User: The target is a Streptomyces ricin-type beta-trefoil lectin domain protein.

Target sequence: MALALVSLMFLSPSPAQAVTYVELRNDGTLKCLAIPHSDDSFGVAAVQWTCNDNDDQRWELRSKDQGDNEVWLVNKETQRCLGASNDKGVVTFQYSCGSGSEFLWIYDSIGRLRHPYGDWCLAVPNSSTASGVEPTLWTCTLNQDQQWS

Starting minibinder: MEEVEADLIIEYDEERGKVRFGLLIRRDGKVRVGALEVEAEEIENGEITPERVLEVFEEVSDPEEFEEVAEEFREELEEFFEEFLEEEEEEE

Predicted starting complex, target first:
């Protein structure tokens, strides 16, 4: 006769964790990734903007699963996730989190925001230094306009 | 042909009196996003209907992809509008 031992493990609530929000400044243009005008509308594309202390320039790199290197980019002001269609040259959009792989990013060891399914990197078109320029998915390179710190 | 996946989001911002509709359609990693924000009063007065929301989303979508998901969206929108209007009548 096999005796089945059922251990009731009490799952203690995790202590509340403070969310860490960071600036993501482009190393090539010195502008910061932002949701323009704190606009919380669905579909709004991120821009680069003169770096400031606004919450629309603050991002949580939220891990999807424990131990996974894929993250959501959650804007502090709008609380929406940044996504992109898996195509070269597209701009980003914000939407409710959890809609699939379009919201998954890998923040790699040199600071690129990689979109893993197309192997694209978030880049500033033509290394433009203008505020309001919308970063796009592009072929990953070592150019500093694809590095965010 | 890859399966079409879709995500309809409805947010009611009571403090500002706004209702936001978001549509995300995905196929083979390609994504389209549609958005419509209306005054809650426009829903209450019948100026905005489920059919109008579908028309806006159809305009921004690939027609074949939208056609695959339109009935599911219609059902979800109709449920929201019915519940929304029922709650408003109870407050009157």
């Amino acid at each position: 006769m096999a005796l089945a031992l059922v251990s009731l493990m009490f799952l203690s609530p995790s202590p509340a964790q403070a969310v860490t929000y960071v600036e993501l400044r482009n190393d090539g243009t010195l502008k910061c990734l932002a949701i323009p005008h704190s606009d919380d509308s669905f579909g709004v594309a991120a821009v680069q903007w003169t770096c400031n202390d606004n919450d629309d320039q603050r991002w949580e790199l939220r891990s999807k699963d424990q131990g996974d290197n894929e993250v959501w980019l959650v804007n502090k002001e709008t609380q929406r996730c940044l996504g992109a269609s898996n195509d070269k040259g597209v701009v980003t959009f914000q939407y409710s989190c959890g809609s699939g792989s379009e919201f998954l990013w890998i923040y790699d060891s040199i600071g690129r925001l990689r979109h893993p399914y197309g192997d694209w990197c978030l880049a500033v078109p033509n290394s433009s230094t203008a505020s309001g320029v919308e970063p796009t998915l592009w072929t990953c390179t070592l150019n500093q306009d694809q590095q965010w710190s | 042909m890859e399966e079409v996946e879709a995500d309809l989001i409805i947010e009611y911002d009571e403090e500002r009196g706004k209702v936001r509709f978001g549509l995300l359609i995905r196929r083979d990693g390609k994504v389209r996003v549609g958005a419509l924000e209306v005054e809650a009063e426009e829903i209450e007065n019948g100026e905005i209907t489920p059919e109008r929301v579908l028309e806006v989303f159809e305009e921004v979508s690939d027609p074949e992809e939208f056609e695959e998901v339109a009935e599911e969206f219609r059902e979800e929108l109709e449920e929201f509008f019915e519940e929304f209007l029922e709650e408003e009548e109870e407050e009157e």

All structures and outcomes here are model predictions, untested by experiment.

After R20G+L23F, how well is this binder predicted to bind?

Model: Binder Arg20 starts out salt-bridged to target Asp40, and the binder's Leu23 backbone hydrogen-bonds to target Tyr95. The variant is predicted to bind less well. Both interactions disappear, as does binder Arg16's bridge to Asp40. Lost charge pairing may contribute, though neither edit is isolated.

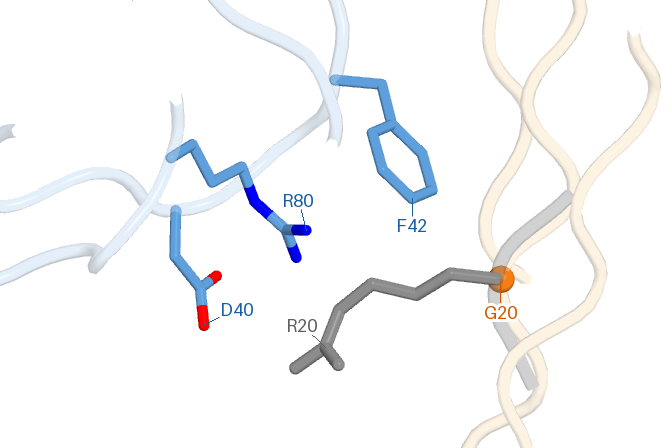
R20G near target Asp40, Phe42 and Arg80, with the old side chain gray, the new orange and target residues blue. Each close-up shows one of several predicted models, with close polar atoms joined by dashes; the text goes by what most predictions agree on, which may be fewer bonds.

User: Is the E11D variant predicted to bind more tightly than the best design so far?

Model: Binder Glu11 rests against target Phe42 and pairs with target Arg80. No, the prediction is less tightly. Asp11 only grazes Arg80, suggesting that the same charge on a shorter side chain lacks the reach.

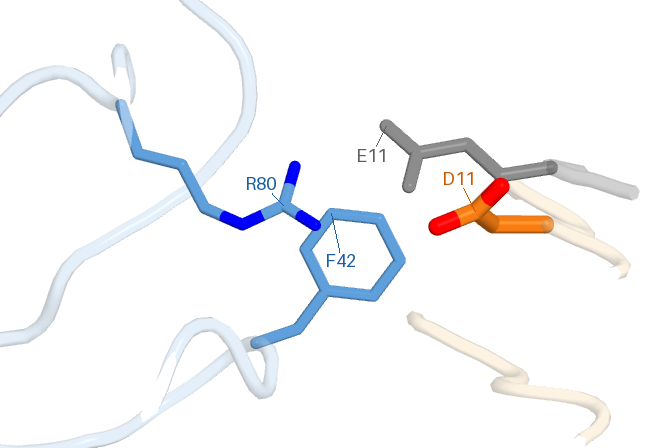
E11D beside target Phe42 and Arg80.

User: Characterise the modelled binding outcome of E11K+A35R.

Model: Binder Glu11 and Ala35 both touch target Phe42, and Glu11 bridges to target Arg80. Predicted binding is severely impaired. No reliable complex emerges, so explanations are tentative: lysine may repel Arg80, and arginine may crowd Phe42.

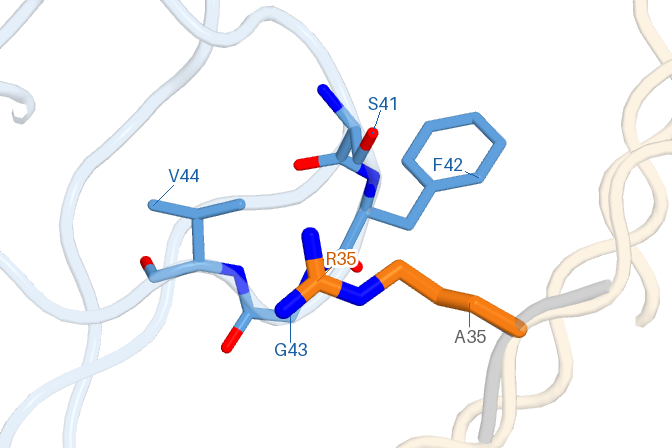
A35R overlaid on the earlier design's pose, near target Ser41, Phe42, Gly43 and Val44.

User: Any expected binding benefit from D7A+K30R?

Model: Binder Asp7 hydrogen-bonds through its backbone to target Tyr95, while binder Lys30 engages target Asn86 and Asp87. None; the pair is a large predicted liability. Both new residues merely skim the target, and binder Leu24 loses its contact with target Phe93 and its bond to Tyr95. The strands may sit less snugly, but either edit could be responsible.

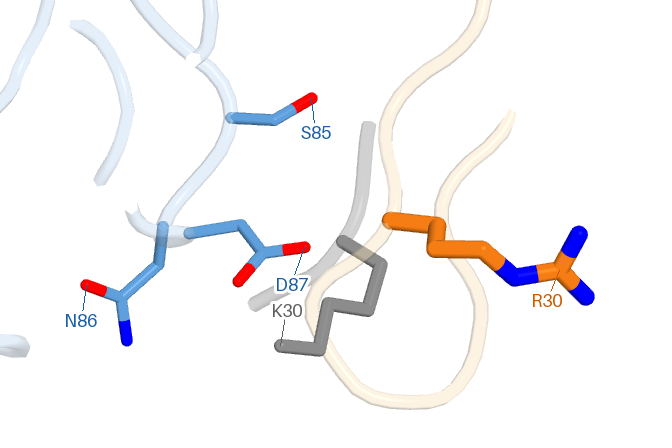
K30R beside target Ser85, Asn86 and Asp87.

User: Claim: the L23M variant is predicted to be a better binder than the best design so far. Agree or disagree?

Model: Binder Leu23, on the second strand, makes a backbone hydrogen bond to target Tyr95. Agree, it is predicted to bind better, and L23M carries forward. Met23 keeps that bond, binder Asp7 now bonds to Tyr95 through its side chain instead of its backbone, and binder Leu24 loses its bond there. These shifts don't clearly explain the gain.

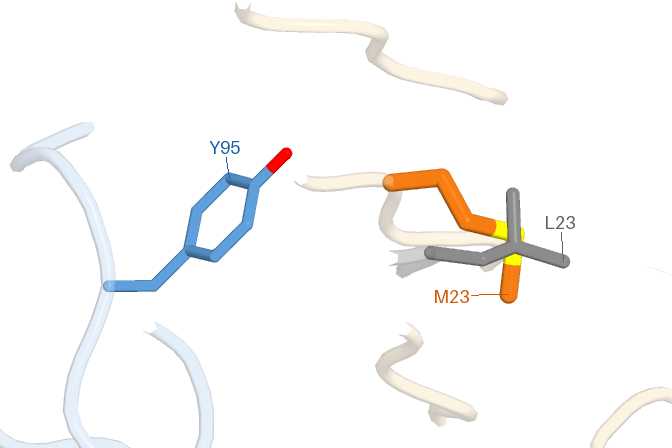
L23M beside target Tyr95.

User: How well is the binder expected to bind after V31M?

Model: Binder Val31 nestles against target Ser85, Phe93 and Glu102, with a backbone bond to Ser85. Probably less well, according to the model. Methionine additionally reaches target Ala84 and Phe103, but binder Leu24 leaves Glu102 and binder Lys30 loses its bond to target Asn86. The longer side chain may displace its neighbours.

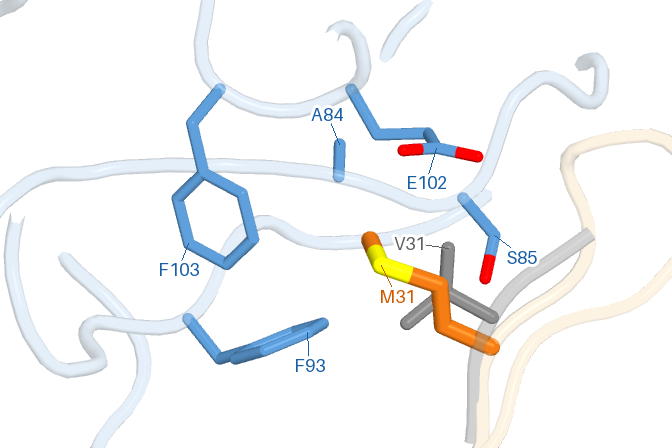
V31M among target Ala84, Ser85, Phe93, Glu102 and Phe103.

User: Does D13M+E83I make predicted binding tighter than in the best design so far?

Model: Neither binder Asp13, on the first strand, nor binder Glu83, in a helix, steadily contacts the target. No, it is predicted to bind about as tightly, and neither edit is kept. The replacements make no steady contact either, which may explain this, although binder Arg20 gains contacts with target Asp40 and Ser41.

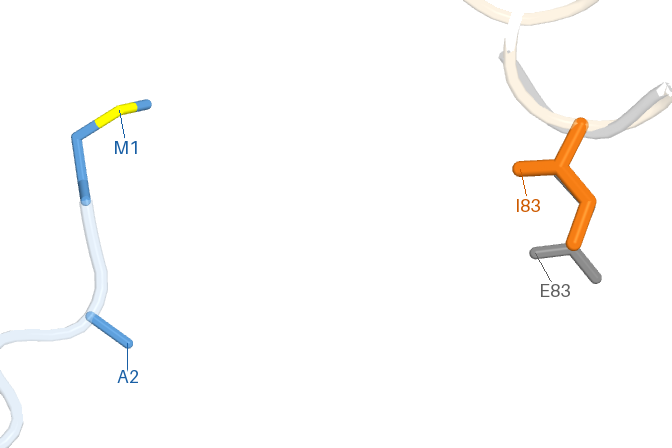
E83I with target Met1 and Ala2.

User: How would you characterise the outcome of I9Q+A35G?

Model: Binder Ile9 lies against target Phe42 and Tyr95, and binder Ala35 against Phe42. Modelled binding improves, and both edits are kept. Gln9 retains the aromatic contacts and adds a hydrogen bond to target Ser96, while Gly35 hardly meets Phe42. Binder Asp7 engages Tyr95 more, though binder Met23 loses its bond there and binder Leu24 leaves target Phe93 and Glu102. Glutamine's polar tip plausibly helps, but the credit can't be divided.

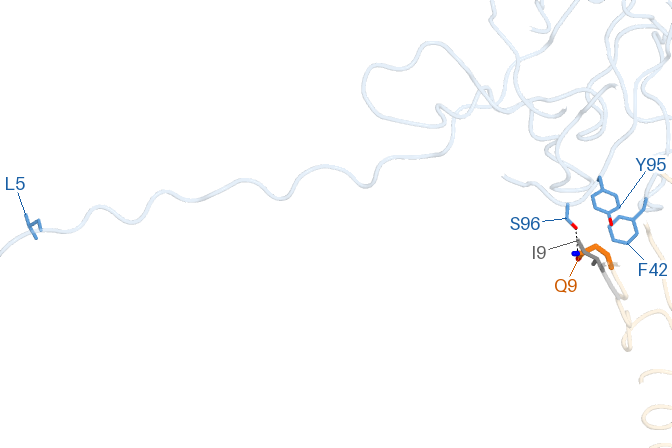
I9Q among target Leu5, Phe42, Tyr95 and Ser96.

User: Is there any computed binding benefit from E37T+E89A?

Model: Binder Glu37 just brushes target Ser41, and binder Glu89, in a helix, has no steady target contact. Yes, a predicted benefit, so both carry forward. Thr37 hydrogen-bonds to Ser41, while Ala89 stays uninvolved. A short hydroxyl side chain may suit that target loop, though the trial doesn't isolate it.

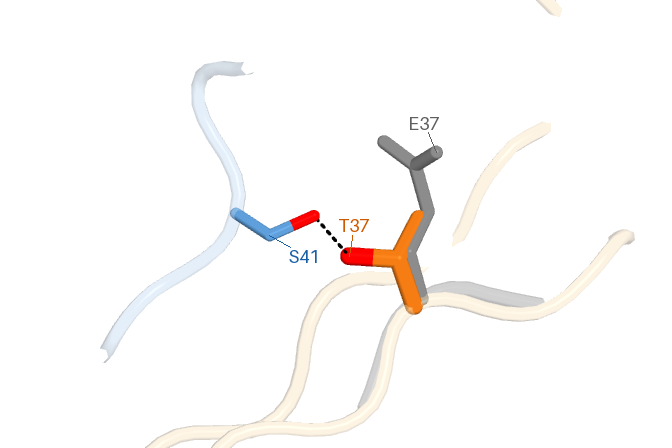
E37T beside target Ser41.

User: Claim: V33M is predicted to improve on the best design so far. Agree or disagree?

Model: Binder Val33, on the third strand, sits against target Phe93 and Tyr95. Disagree; it is computed to bind worse. Methionine adds target Phe42 and Gly43, and binder Leu24 regains Phe93, but binder Gly29 loses its backbone bond to target Asn86. As at binder position 31, extra bulk may disturb the fit nearby.

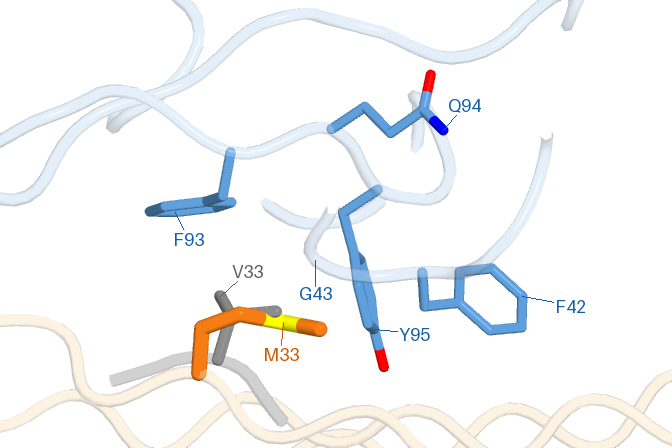
V33M among target Phe42, Gly43, Phe93 and Tyr95.

User: After F21L, how well is it expected to bind?

Model: Binder Phe21, on the second strand, has only glancing contact with target Phe42. The prediction is about as well as before, so Phe21 stays. Leucine's contact is equally faint, suggesting the interface doesn't need a ring here.

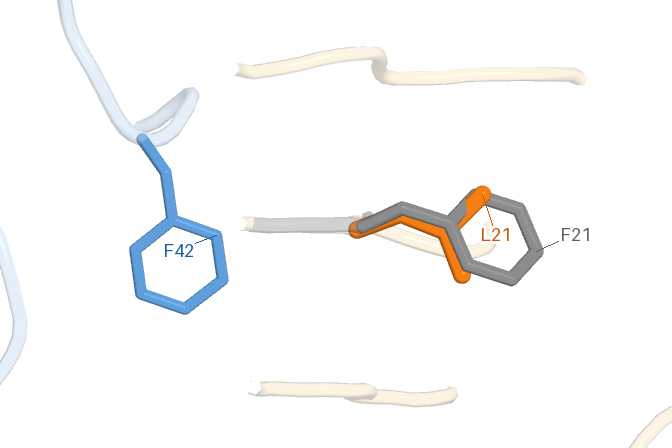
F21L near target Phe42.

User: Is the L8H+M23K variant predicted to bind more tightly than the best design so far?

Model: Binder Leu8 and Met23 only graze target Tyr95 at this stage. No, it is expected to bind less tightly. The replacements also graze it, but binder Gly29 loses its bond to target Asn86, and binder Asp13 approaches the like-charged target Asp40. Polar residues at these hydrophobic strand positions may shift the sheet.

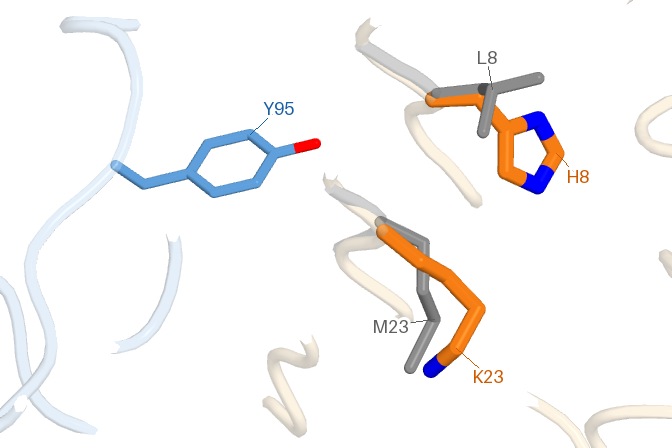
L8H+M23K near target Tyr95.

User: Characterise predicted binding after G22R+V31F.

Model: Binder Gly22 hydrogen-bonds through its backbone to target Tyr95, and binder Val31 fits against target Ser85, Phe93 and Glu102. Computed binding is greatly impaired. The model finds no dependable placement, so new contacts are unknown. Either large side chain could overcrowd a close-fitting surface.

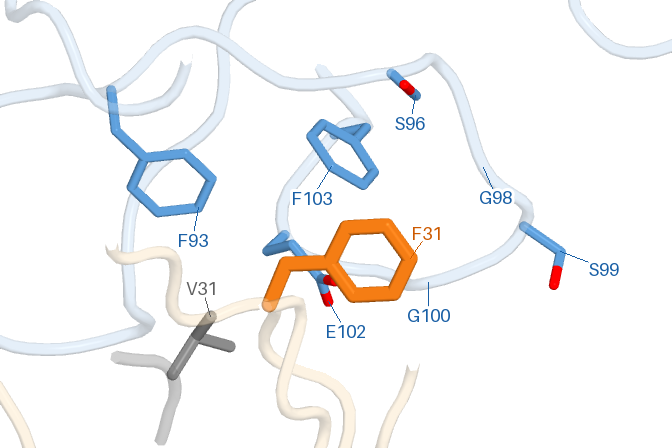
V31F overlaid on the earlier design's pose, near target Phe93, Glu102 and Phe103.

User: Any modelled binding benefit from R20K?

Model: Binder Arg20 touches target Phe42 and bridges to target Asp40, close to the positive target Arg80. No predicted benefit and no harm, so arginine stays. Lysine reproduces those contacts, suggesting that a long, positive side chain is enough.

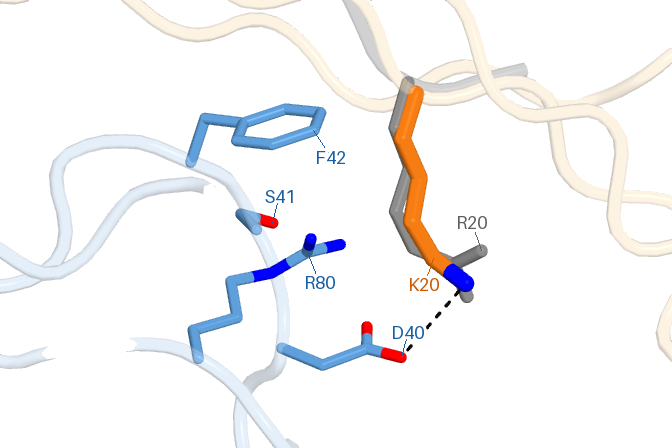
R20K among target Asp40, Ser41, Phe42 and Arg80.

User: Claim: L8V is expected to give a better binder than the best design so far. Agree or disagree?

Model: Binder Leu8, on the first strand, scarcely contacts target Tyr95. Disagree; predicted binding is about equal, and leucine stays. Valine skims target Leu5, Val6 and Tyr95, while binder Gly22 loses its bond to Tyr95. A smaller hydrophobic residue seems tolerable at this marginal contact.

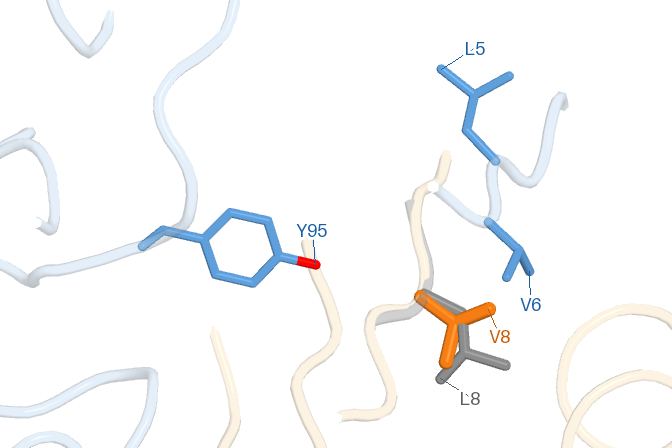
L8V with the old binder overlaid on the new pose, near target Leu5, Val6 and Tyr95.

User: How well is it predicted to bind after Q9E+G29D?

Model: Binder Gln9 touches target Phe42 and Tyr95 and bonds to target Ser96; binder Gly29 pairs backbones with target Asn86. About as well as before, the model suggests, so neither edit is kept. Glu9 preserves glutamine's contacts, and Asp29 adds packing and another hydrogen bond to Asn86. The cost of stripping water from new charges may offset those additions.

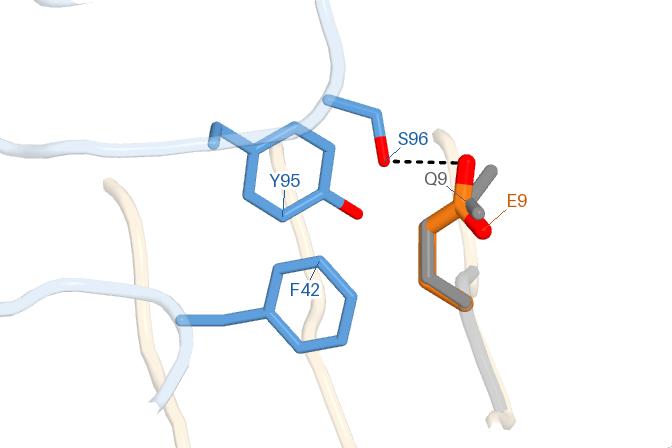
Q9E beside target Phe42, Tyr95 and Ser96.

User: Is the K30V variant expected to bind more tightly than the best design so far?

Model: Binder Lys30 bonds to the backbone of target Asn86 and forms a salt bridge with target Asp87. No, just about as tightly in the prediction, and lysine stays. Valine gives up both and only brushes target Ser85 and Asp87, so those interactions seem dispensable, perhaps because water competes for them.

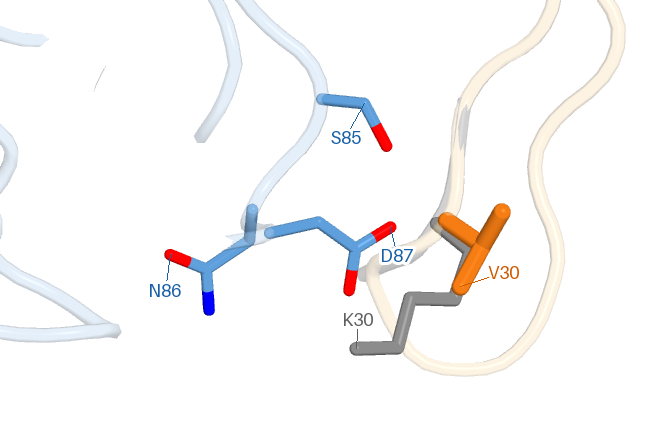
K30V beside target Ser85, Asn86 and Asp87.

User: Which design is best overall?

Model: The one carrying I9Q+L23M+A35G+E37T+E89A. It is predicted to bind far better than the start, with a confidently modelled interface.

Final sequence: MEEVEADLQIEYDEERGKVRFGMLIRRDGKVRVGGLTVEAEEIENGEITPERVLEVFEEVSDPEEFEEVAEEFREELEEFFEEFLEEEAEEE

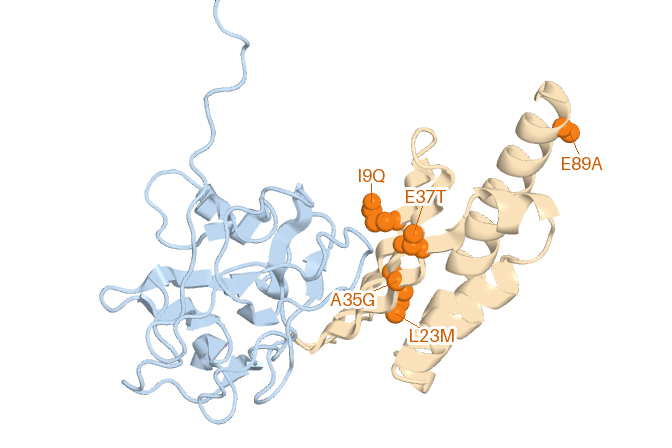
The final complex, with the target pale blue, the binder pale orange and side chains that differ from the start as orange spheres.

User: What does this target want from a binder?

Model: The predictions favor strands lying closely across target Phe42, Phe93, Tyr95 and Phe103. Binder Leu24, Val31 and Val33 supply hydrophobic packing. Backbone hydrogen bonds link binder Asp7 and Gly22 to target Tyr95, and binder Gly29 and Val31 to target Asn86 and Ser85 respectively.

Around that patch, they favor polar binder residues with suitable reach: Glu11 for target Arg80, arginine or lysine at 20 for target Asp40, and glutamine or glutamate at 9 for target Ser96. Binder Thr37 bonds to target Ser41, though it, Gln9 and Gly35 arrive only in paired edits. Binder Met23 is preferred to leucine for unclear reasons, and binder Arg26 pairs with target Glu102 but is never varied.

The predictions argue against enlarging binder Val31 or Val33, even when contacts multiply, and against shortening Glu11. Paired edits also caution against reversing the charge at binder position 11, adding bulk at 22 or 35, stripping the side chain at 7 or 20, and making 8 and 23 polar.